The starting design is a 117-residue nanobody modelled against the PTS transporter subunit EIIB of Oceanivirga salmonicida. It sits across the target's strands and neighbouring loops, using part of its framework as well as its CDRs.

Target sequence: MFNYLKKNKKGNDSIDAKFDANVENEKLVDDLIKYLGGIDNLVKIDNCITRLRLEVKDTSIIDDEAIEKITLGITKSSNTDVQIVIGTRIDFIANTMKNKKK

Starting nanobody: QVQLQESGGGLVQPGGSLRLSCAASGSISKIYLAGWYRQAPGKQREPVAISNYRGKTDYAEPVKGRFTISRDNAQNKVYLQMNSLKPEDTAVYYCWLETSGSGRISWGQGTQVTVSS

Predicted starting complex, target first:
Amino acid sequence: MFNYLKKNKKGNDSIDAKFDANVENEKLVDDLIKYLGGIDNLVKIDNCITRLRLEVKDTSIIDDEAIEKITLGITKSSNTDVQIVIGTRIDFIANTMKNKKK
Amino acid sequence: QVQLQESGGGLVQPGGSLRLSCAASGSISKIYLAGWYRQAPGKQREPVAISNYRGKTDYAEPVKGRFTISRDNAQNKVYLQMNSLKPEDTAVYYCWLETSGSGRISWGQGTQVTVSS
């Protein structure tokens, strides 16, 4: 059942779809970092089943409204603790964000 | 304090439909998040669908356009309508919910869905 896929099975048959999804997820991560006040505001990046669990230097510089438009929600539990509900792509988004923090 | 019970699983042919239901009981306050996970034999649990308190939804790519999550807040029920089922959808399906934004998640016992001719 390979509607648009090539004959080669070694992941090659989904390269264009994977590339487009990675670009879309990369853009989401870039936007999140921007709205979180930039990469230097991020201290620690963890996740659970649907959410990022972030420690930041200062939650007051976070653009909550922008984040809510592109996610399923944001909660600030302290001046340095924020959670963002990402949804089903949480593992990919968390890993991409950790890679950019490096 | 919150107990979840799934129902509606079973054996279905490819292309068929099933509607899973999840009944929540116990000390139910406002449902912040609700969702479905599934686990196929020998695989890790994977997310299927999520609904937040404002009705925004998110779906895993393999089920987009075929599955629909919905909620009945008055009856404290969560549903998963599954259409155009494929053998790859065979798994135990678990509902879960989080009340009041606490981060505390309640899980159901699971219901088996088998898609096979």

Numbering runs sequentially along each chain. In the binder's CDR2, I50 rests among target T50, L72, G87 and T88, while N52 and K56 hydrogen-bond to the target's backbone and D58 to its T88. Binder Y37, W96, I105 and W107 surround target I49, and binder R54 and E98 form salt bridges with target E68 and R51, respectively. All structures and outcomes here are computed, not measured. Each variant is compared with its parent, the best design so far.

If we change the binder's T to Y at position 57, D to T at 58 and I to W at 105, do we lose affinity? Yes, predicted affinity falls. In CDR2, T58 still hydrogen-bonds to target T88 but loses aspartate's bond to that residue's backbone. The other two positions keep similar contacts, so the missing bond is a plausible cause, although the pose also shifts.

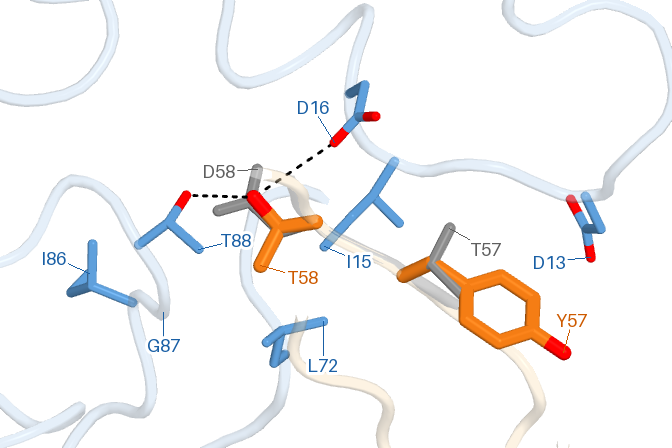
D to T at 58 and T to Y at 57 near target L72, G87 and T88, with the old binder laid onto the new pose (old side chains gray, new orange, target blue). The close-ups each come from a single predicted structure, whose polar contacts are dashed; a bond that most other predictions lack is treated as absent in the text.

Is I to F at position 50, with D to N at 58 and G to S at 103, an upgrade? No, a predicted downgrade. The variant has no reliable placement, so its contacts are unknown. In the parent, both I50 and D58 lie against target T88, and a larger ring or a lost charge could disturb that fit.

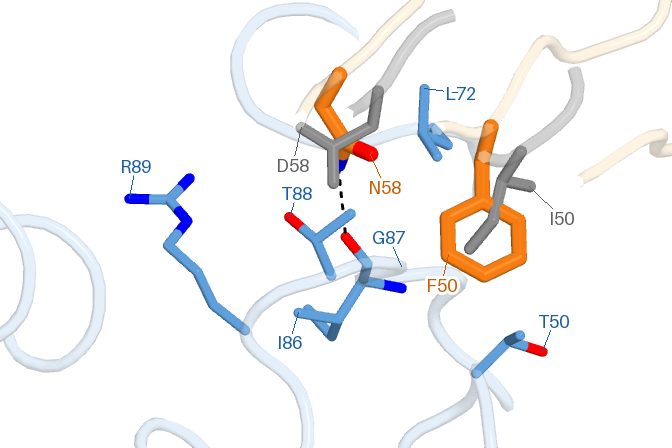
D to N at 58 and I to F at 50, with target T50, L72 and T88.

Is Y to D at position 53, with R to K at 54, T to E at 99 and S to A at 100, deleterious to binding? No, it is predicted to be neutral. Positions 53, 99 and 100 have no lasting target contact before or after. K54 only grazes target E68, suggesting that arginine's salt bridge is dispensable here.

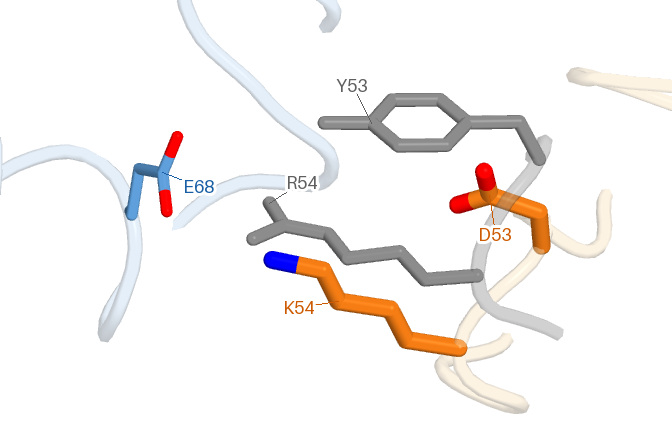
R to K at 54 and Y to D at 53, with target E68.

Does Y to F at position 32, with L to E at 33, R to L at 54 and G to T at 103, hurt binding? Yes, it badly hurts predicted binding. No dependable pose emerges. The parent's L33, in CDR1, lies against target V85, and a charge beside that hydrophobic side chain may be costly.

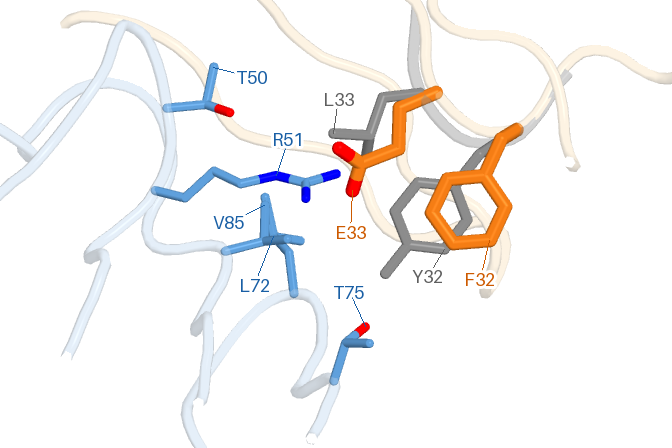
L to E at 33 and Y to F at 32, laid onto the parent's pose near target R51, T75 and V85.

If we make N to F at position 52, D to S at 58, E to P at 98 and G to S at 101, do we lose affinity? Yes, computed affinity falls sharply. The binder's polar partners for target L72, T88 and R51 are replaced together, and with the pose uncertain, no single mutation can be blamed.

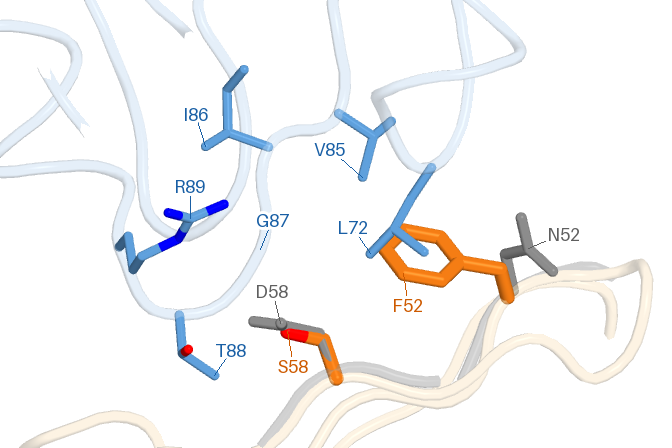
D to S at 58 and N to F at 52, laid onto the parent's pose near target L72 and T88.

Is W to M at position 96, with G to E at 101, an upgrade? Yes, a predicted upgrade, and this becomes the parent. In CDR3, M96 merely brushes target T50, where tryptophan pressed against I49 and T50. E101 lightly touches target R51, T75 and Q83, and binder L33 gains contact with T50. An acid near R51 may help, but other contacts are lost and the gain has no clear explanation.

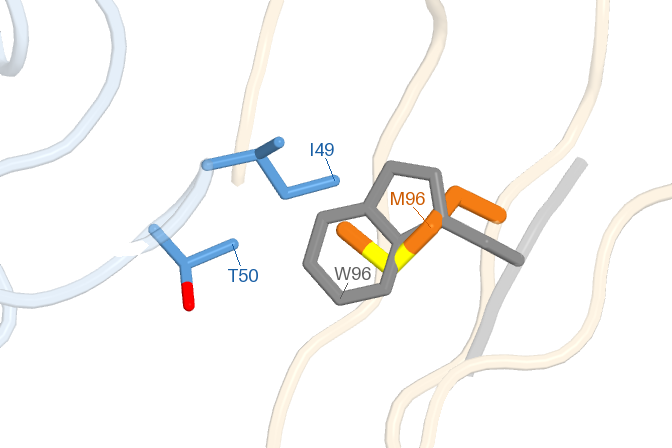
W to M at 96 beside target I49 and T50.

Is L to M at position 33, with N to S at 52, deleterious? Yes, it is predicted to be. M33 keeps target V85 but loses T50, and S52 lacks asparagine's hydrogen bond to the backbone of target L72. Serine may be too short to reach, and neighbouring CDR2 contacts also disappear.

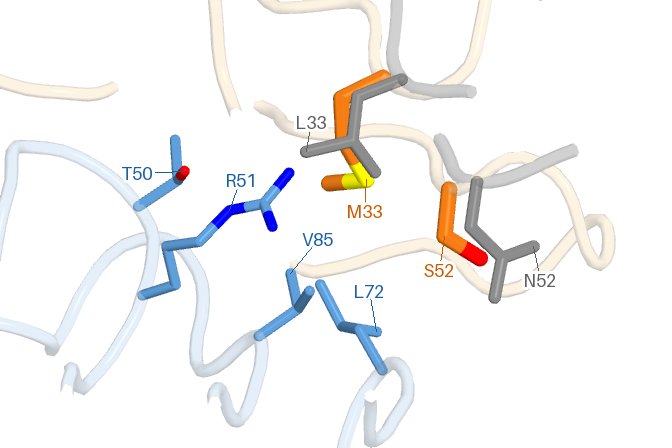
L to M at 33 and N to S at 52, with target T50, L72 and V85.

Does L to V at position 33, with Y to D at 53, Y to S at 59 and I to D at 105, hurt binding? No, it helps predicted binding, and all four mutations carry forward. V33 keeps target V85 while giving up T50, D105 still lies against target I49, and D53 stays out of contact. Position 59 loses its backbone hydrogen bond to target T88. Meanwhile, binder I50 and E98 settle against target T50, and M96 against I49, so smaller side chains may let their neighbours fit closer.

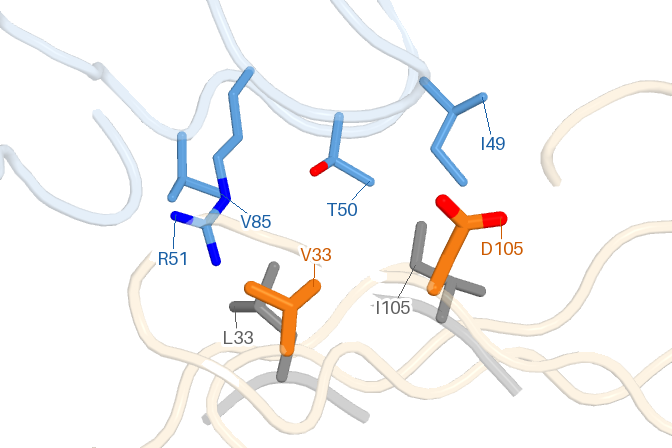
L to V at 33 and I to D at 105, with target I49, T50, R51 and V85.

If we make I to V at position 28 and M to W at 96, do we lose affinity? Yes, modelled affinity falls. Position 28 makes no regular target contact, and W96 touches target I49 as methionine did. However, binder I50 loses target T50 and D105 loses I49, hinting that the ring displaces its neighbours in this setting.

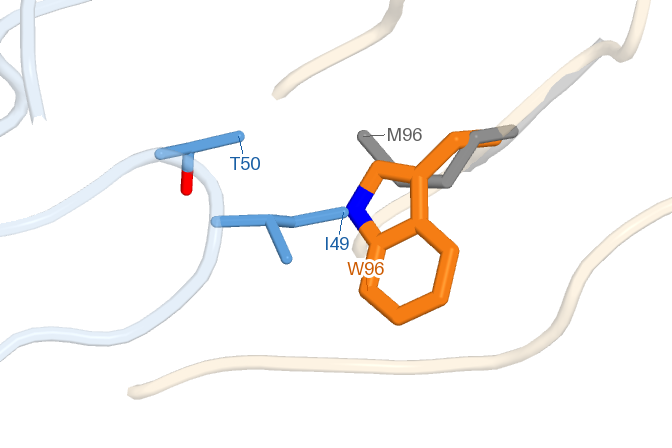
M to W at 96 beside target I49 and T50.

Is D to H at position 58, with G to T at 103, an upgrade? No, a large predicted downgrade. H58 gives up the hydrogen bonds to target T88 and instead contacts target M1, F2 and L72, while T103 only skims I49. Contacts with the target's N-terminus appear to be a poor substitute for the T88 loop.

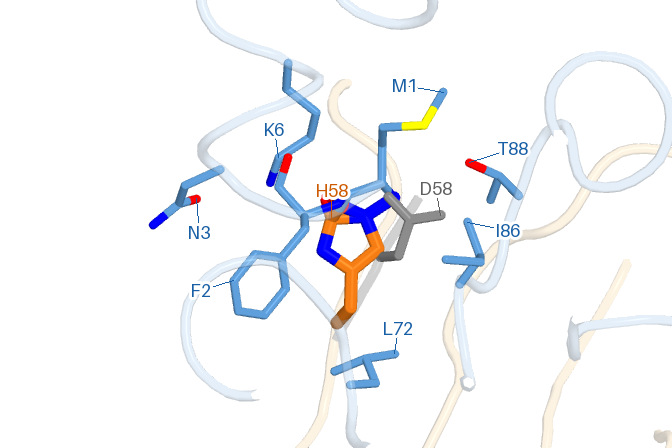
D to H at 58, with target M1, F2, L72 and T88.

Is K to D at position 56, with S to R at 59 and S to N at 102, deleterious? Yes, binding is expected to weaken. Lysine donates hydrogen bonds to the backbone of target E68 and T71, which aspartate cannot do. D56 pairs with target K6 instead and leaves L72. R59 remains marginal, and a new bond from N102 to target Q83 apparently fails to compensate.

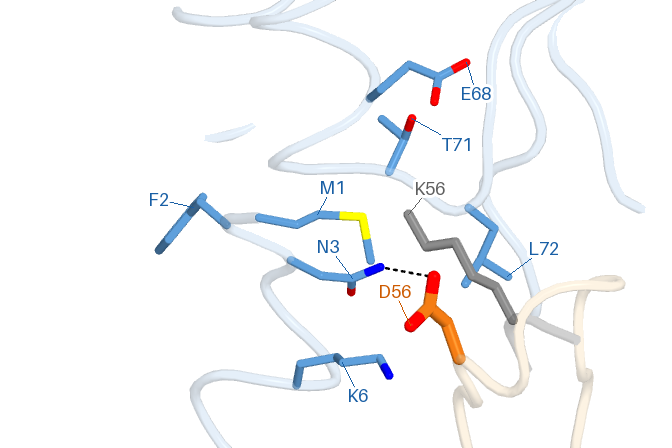
K to D at 56, with target K6, E68, T71 and L72.

Does R to T at position 54, with D to W at 58, S to N at 59 and D to G at 105, hurt binding? Yes, predicted binding suffers greatly. The pose shifts, T54 loses the salt bridge to target E68, and G105 scarcely reaches I49. W58 lies against target L72 and T88 without aspartate's hydrogen bonds, suggesting that bulk cannot replace them.

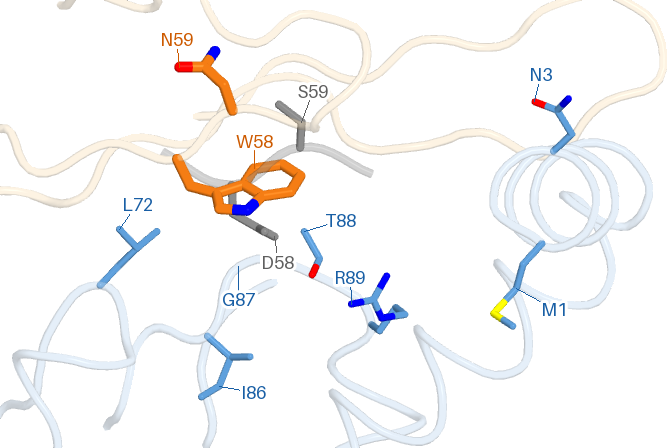
D to W at 58 and S to N at 59, with target L72, G87 and T88.

If we make S to P at position 100, S to Y at 102 and G to R at 103, do we lose affinity? Yes, predicted affinity drops. CDR3 trades contacts: its backbone now bonds to target R51 through positions 99 and 100 rather than 101, and position 102 loses its backbone bond to target R53. R103 takes over from D105 against target I49, and its positive charge may be unwelcome near the target's arginines.

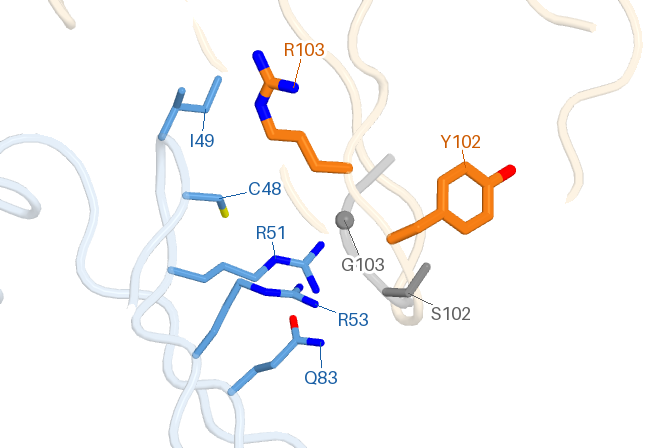
S to Y at 102 and G to R at 103, with target I49, R51 and R53.

Is N to M at position 52, with R to F at 54, D to Y at 58 and G to A at 103, an upgrade? No, a steep predicted downgrade. The binder cannot be placed with confidence. CDR2's polar partners for target L72, E68 and T88 all become more hydrophobic, which probably removes bonds that orient it.

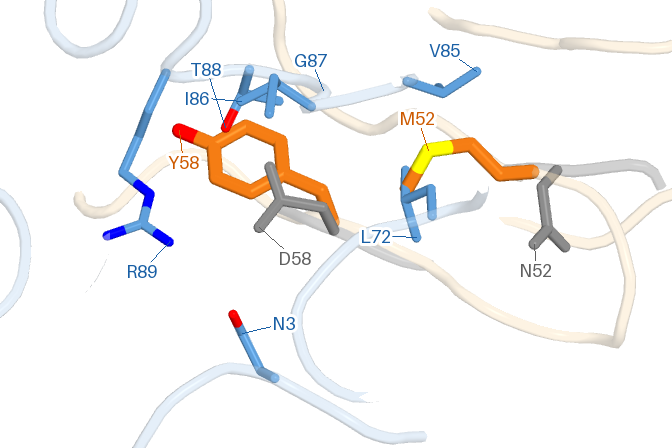
D to Y at 58 and N to M at 52, laid onto the parent's pose near target L72 and T88.

Is I to V at position 50, with K to W at 56, D to G at 58 and E to S at 101, deleterious? Yes, severely so in the prediction. There is no trustworthy pose to inspect, but glycine has no side chain to bond with target T88, and tryptophan is unlikely to reproduce lysine's bonds to the target's backbone.

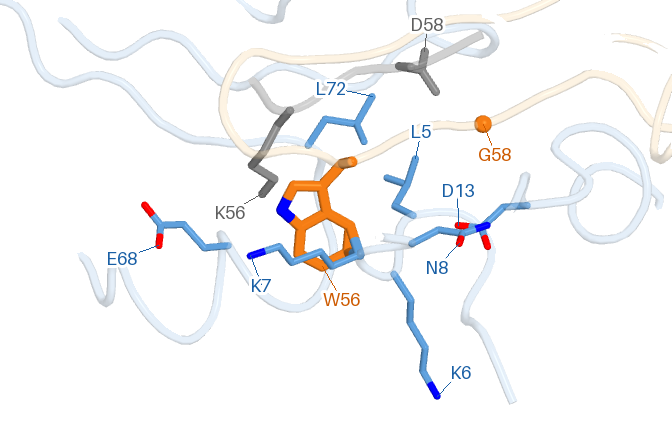
K to W at 56 and D to G at 58, with target K6, E68 and L72.

Does N to F at position 52, with E to L at 98, S to R at 102 and G to N at 103, hurt binding? Yes, modelled binding is far weaker. The pose is again unresolved. F52 cannot hydrogen-bond to target L72 through its side chain, nor can L98 keep glutamate's polar links to target T50 and R51, and either loss could matter.

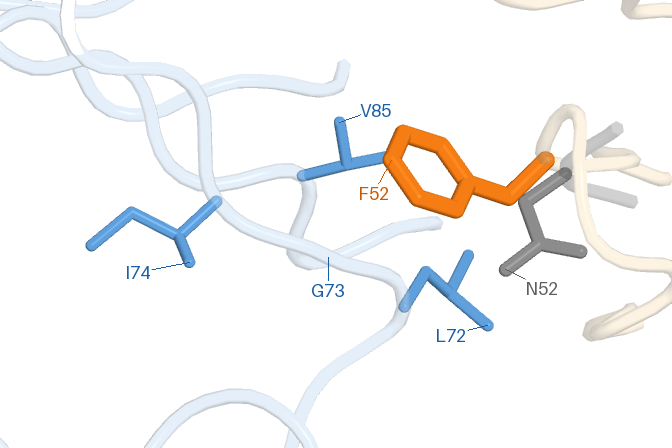
N to F at 52, with target L72, G73, I74 and V85.

If we make M to W at position 96, E to Y at 98 and E to P at 101, do we lose affinity? No, we gain predicted affinity, and these mutations are kept. In a shifted pose, W96 lies against target T50 and V85, where methionine touched I49. Y98 replaces the salt bridge with packing against target R51, T75 and V85, plus a hydrogen bond to T75. P101 loses a backbone bond to R51, but binder Y32 gains hydrogen bonds to target E68 and I74. Since tryptophan at 96 fared worse alongside E98, its value probably depends on its neighbours and the pose.

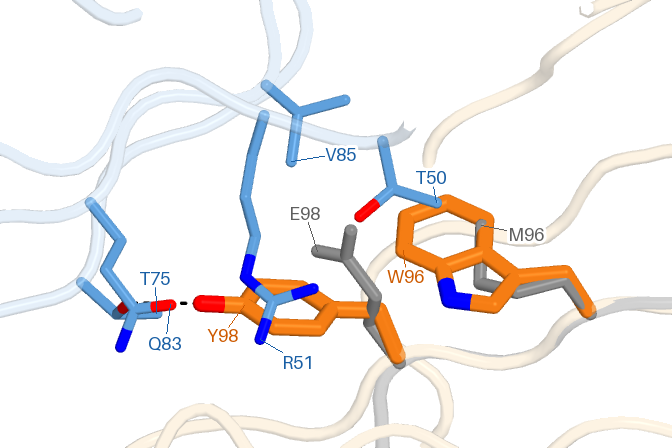
E to Y at 98 and M to W at 96 near target T50, R51, T75 and V85, with the old binder laid onto the new pose.

This variant is the best overall, with a confidently modelled interface and far better predicted binding than the start. It carries V33, D53, S59, Y98, P101 and D105, and position 96 is back to its original tryptophan.

Final nanobody: QVQLQESGGGLVQPGGSLRLSCAASGSISKIYVAGWYRQAPGKQREPVAISNDRGKTDSAEPVKGRFTISRDNAQNKVYLQMNSLKPEDTAVYYCWLYTSPSGRDSWGQGTQVTVSS

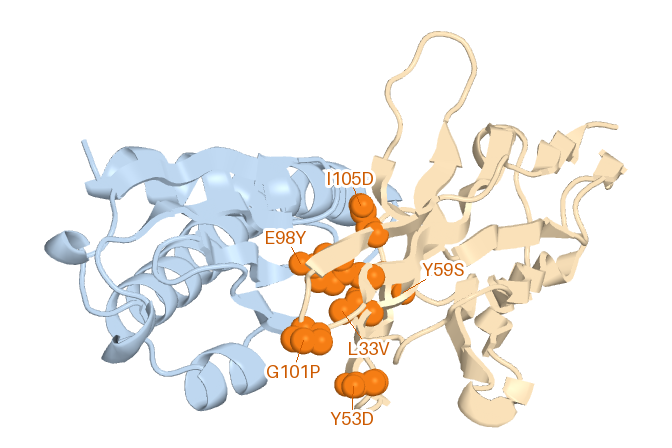
The final complex, with the target pale blue, the binder pale orange and side chains that differ from the start as orange spheres.

For this target, the predictions favor a CDR2 that keeps its polar partners: D58 for target T88, N52 for the backbone of target L72, and K56 for the backbone nearby, with aliphatic I50 between L72 and the T88 loop. Every variant replacing one of these fares worse, although none changes it alone.

They also favor a small hydrophobic side chain at binder position 33 against target V85, framework aromatics Y37 and W107 over target I49 and T50, and W96 together with Y98 across target T50, R51, T75 and V85. In that arrangement, binder Y32 adds hydrogen bonds and acidic D105 pairs with target R51. The changes to avoid are swapping CDR2's hydrogen bonds for hydrophobic bulk, reversing the charge at 56 and, more tentatively, putting a charge at 33 or arginine at 102 or 103.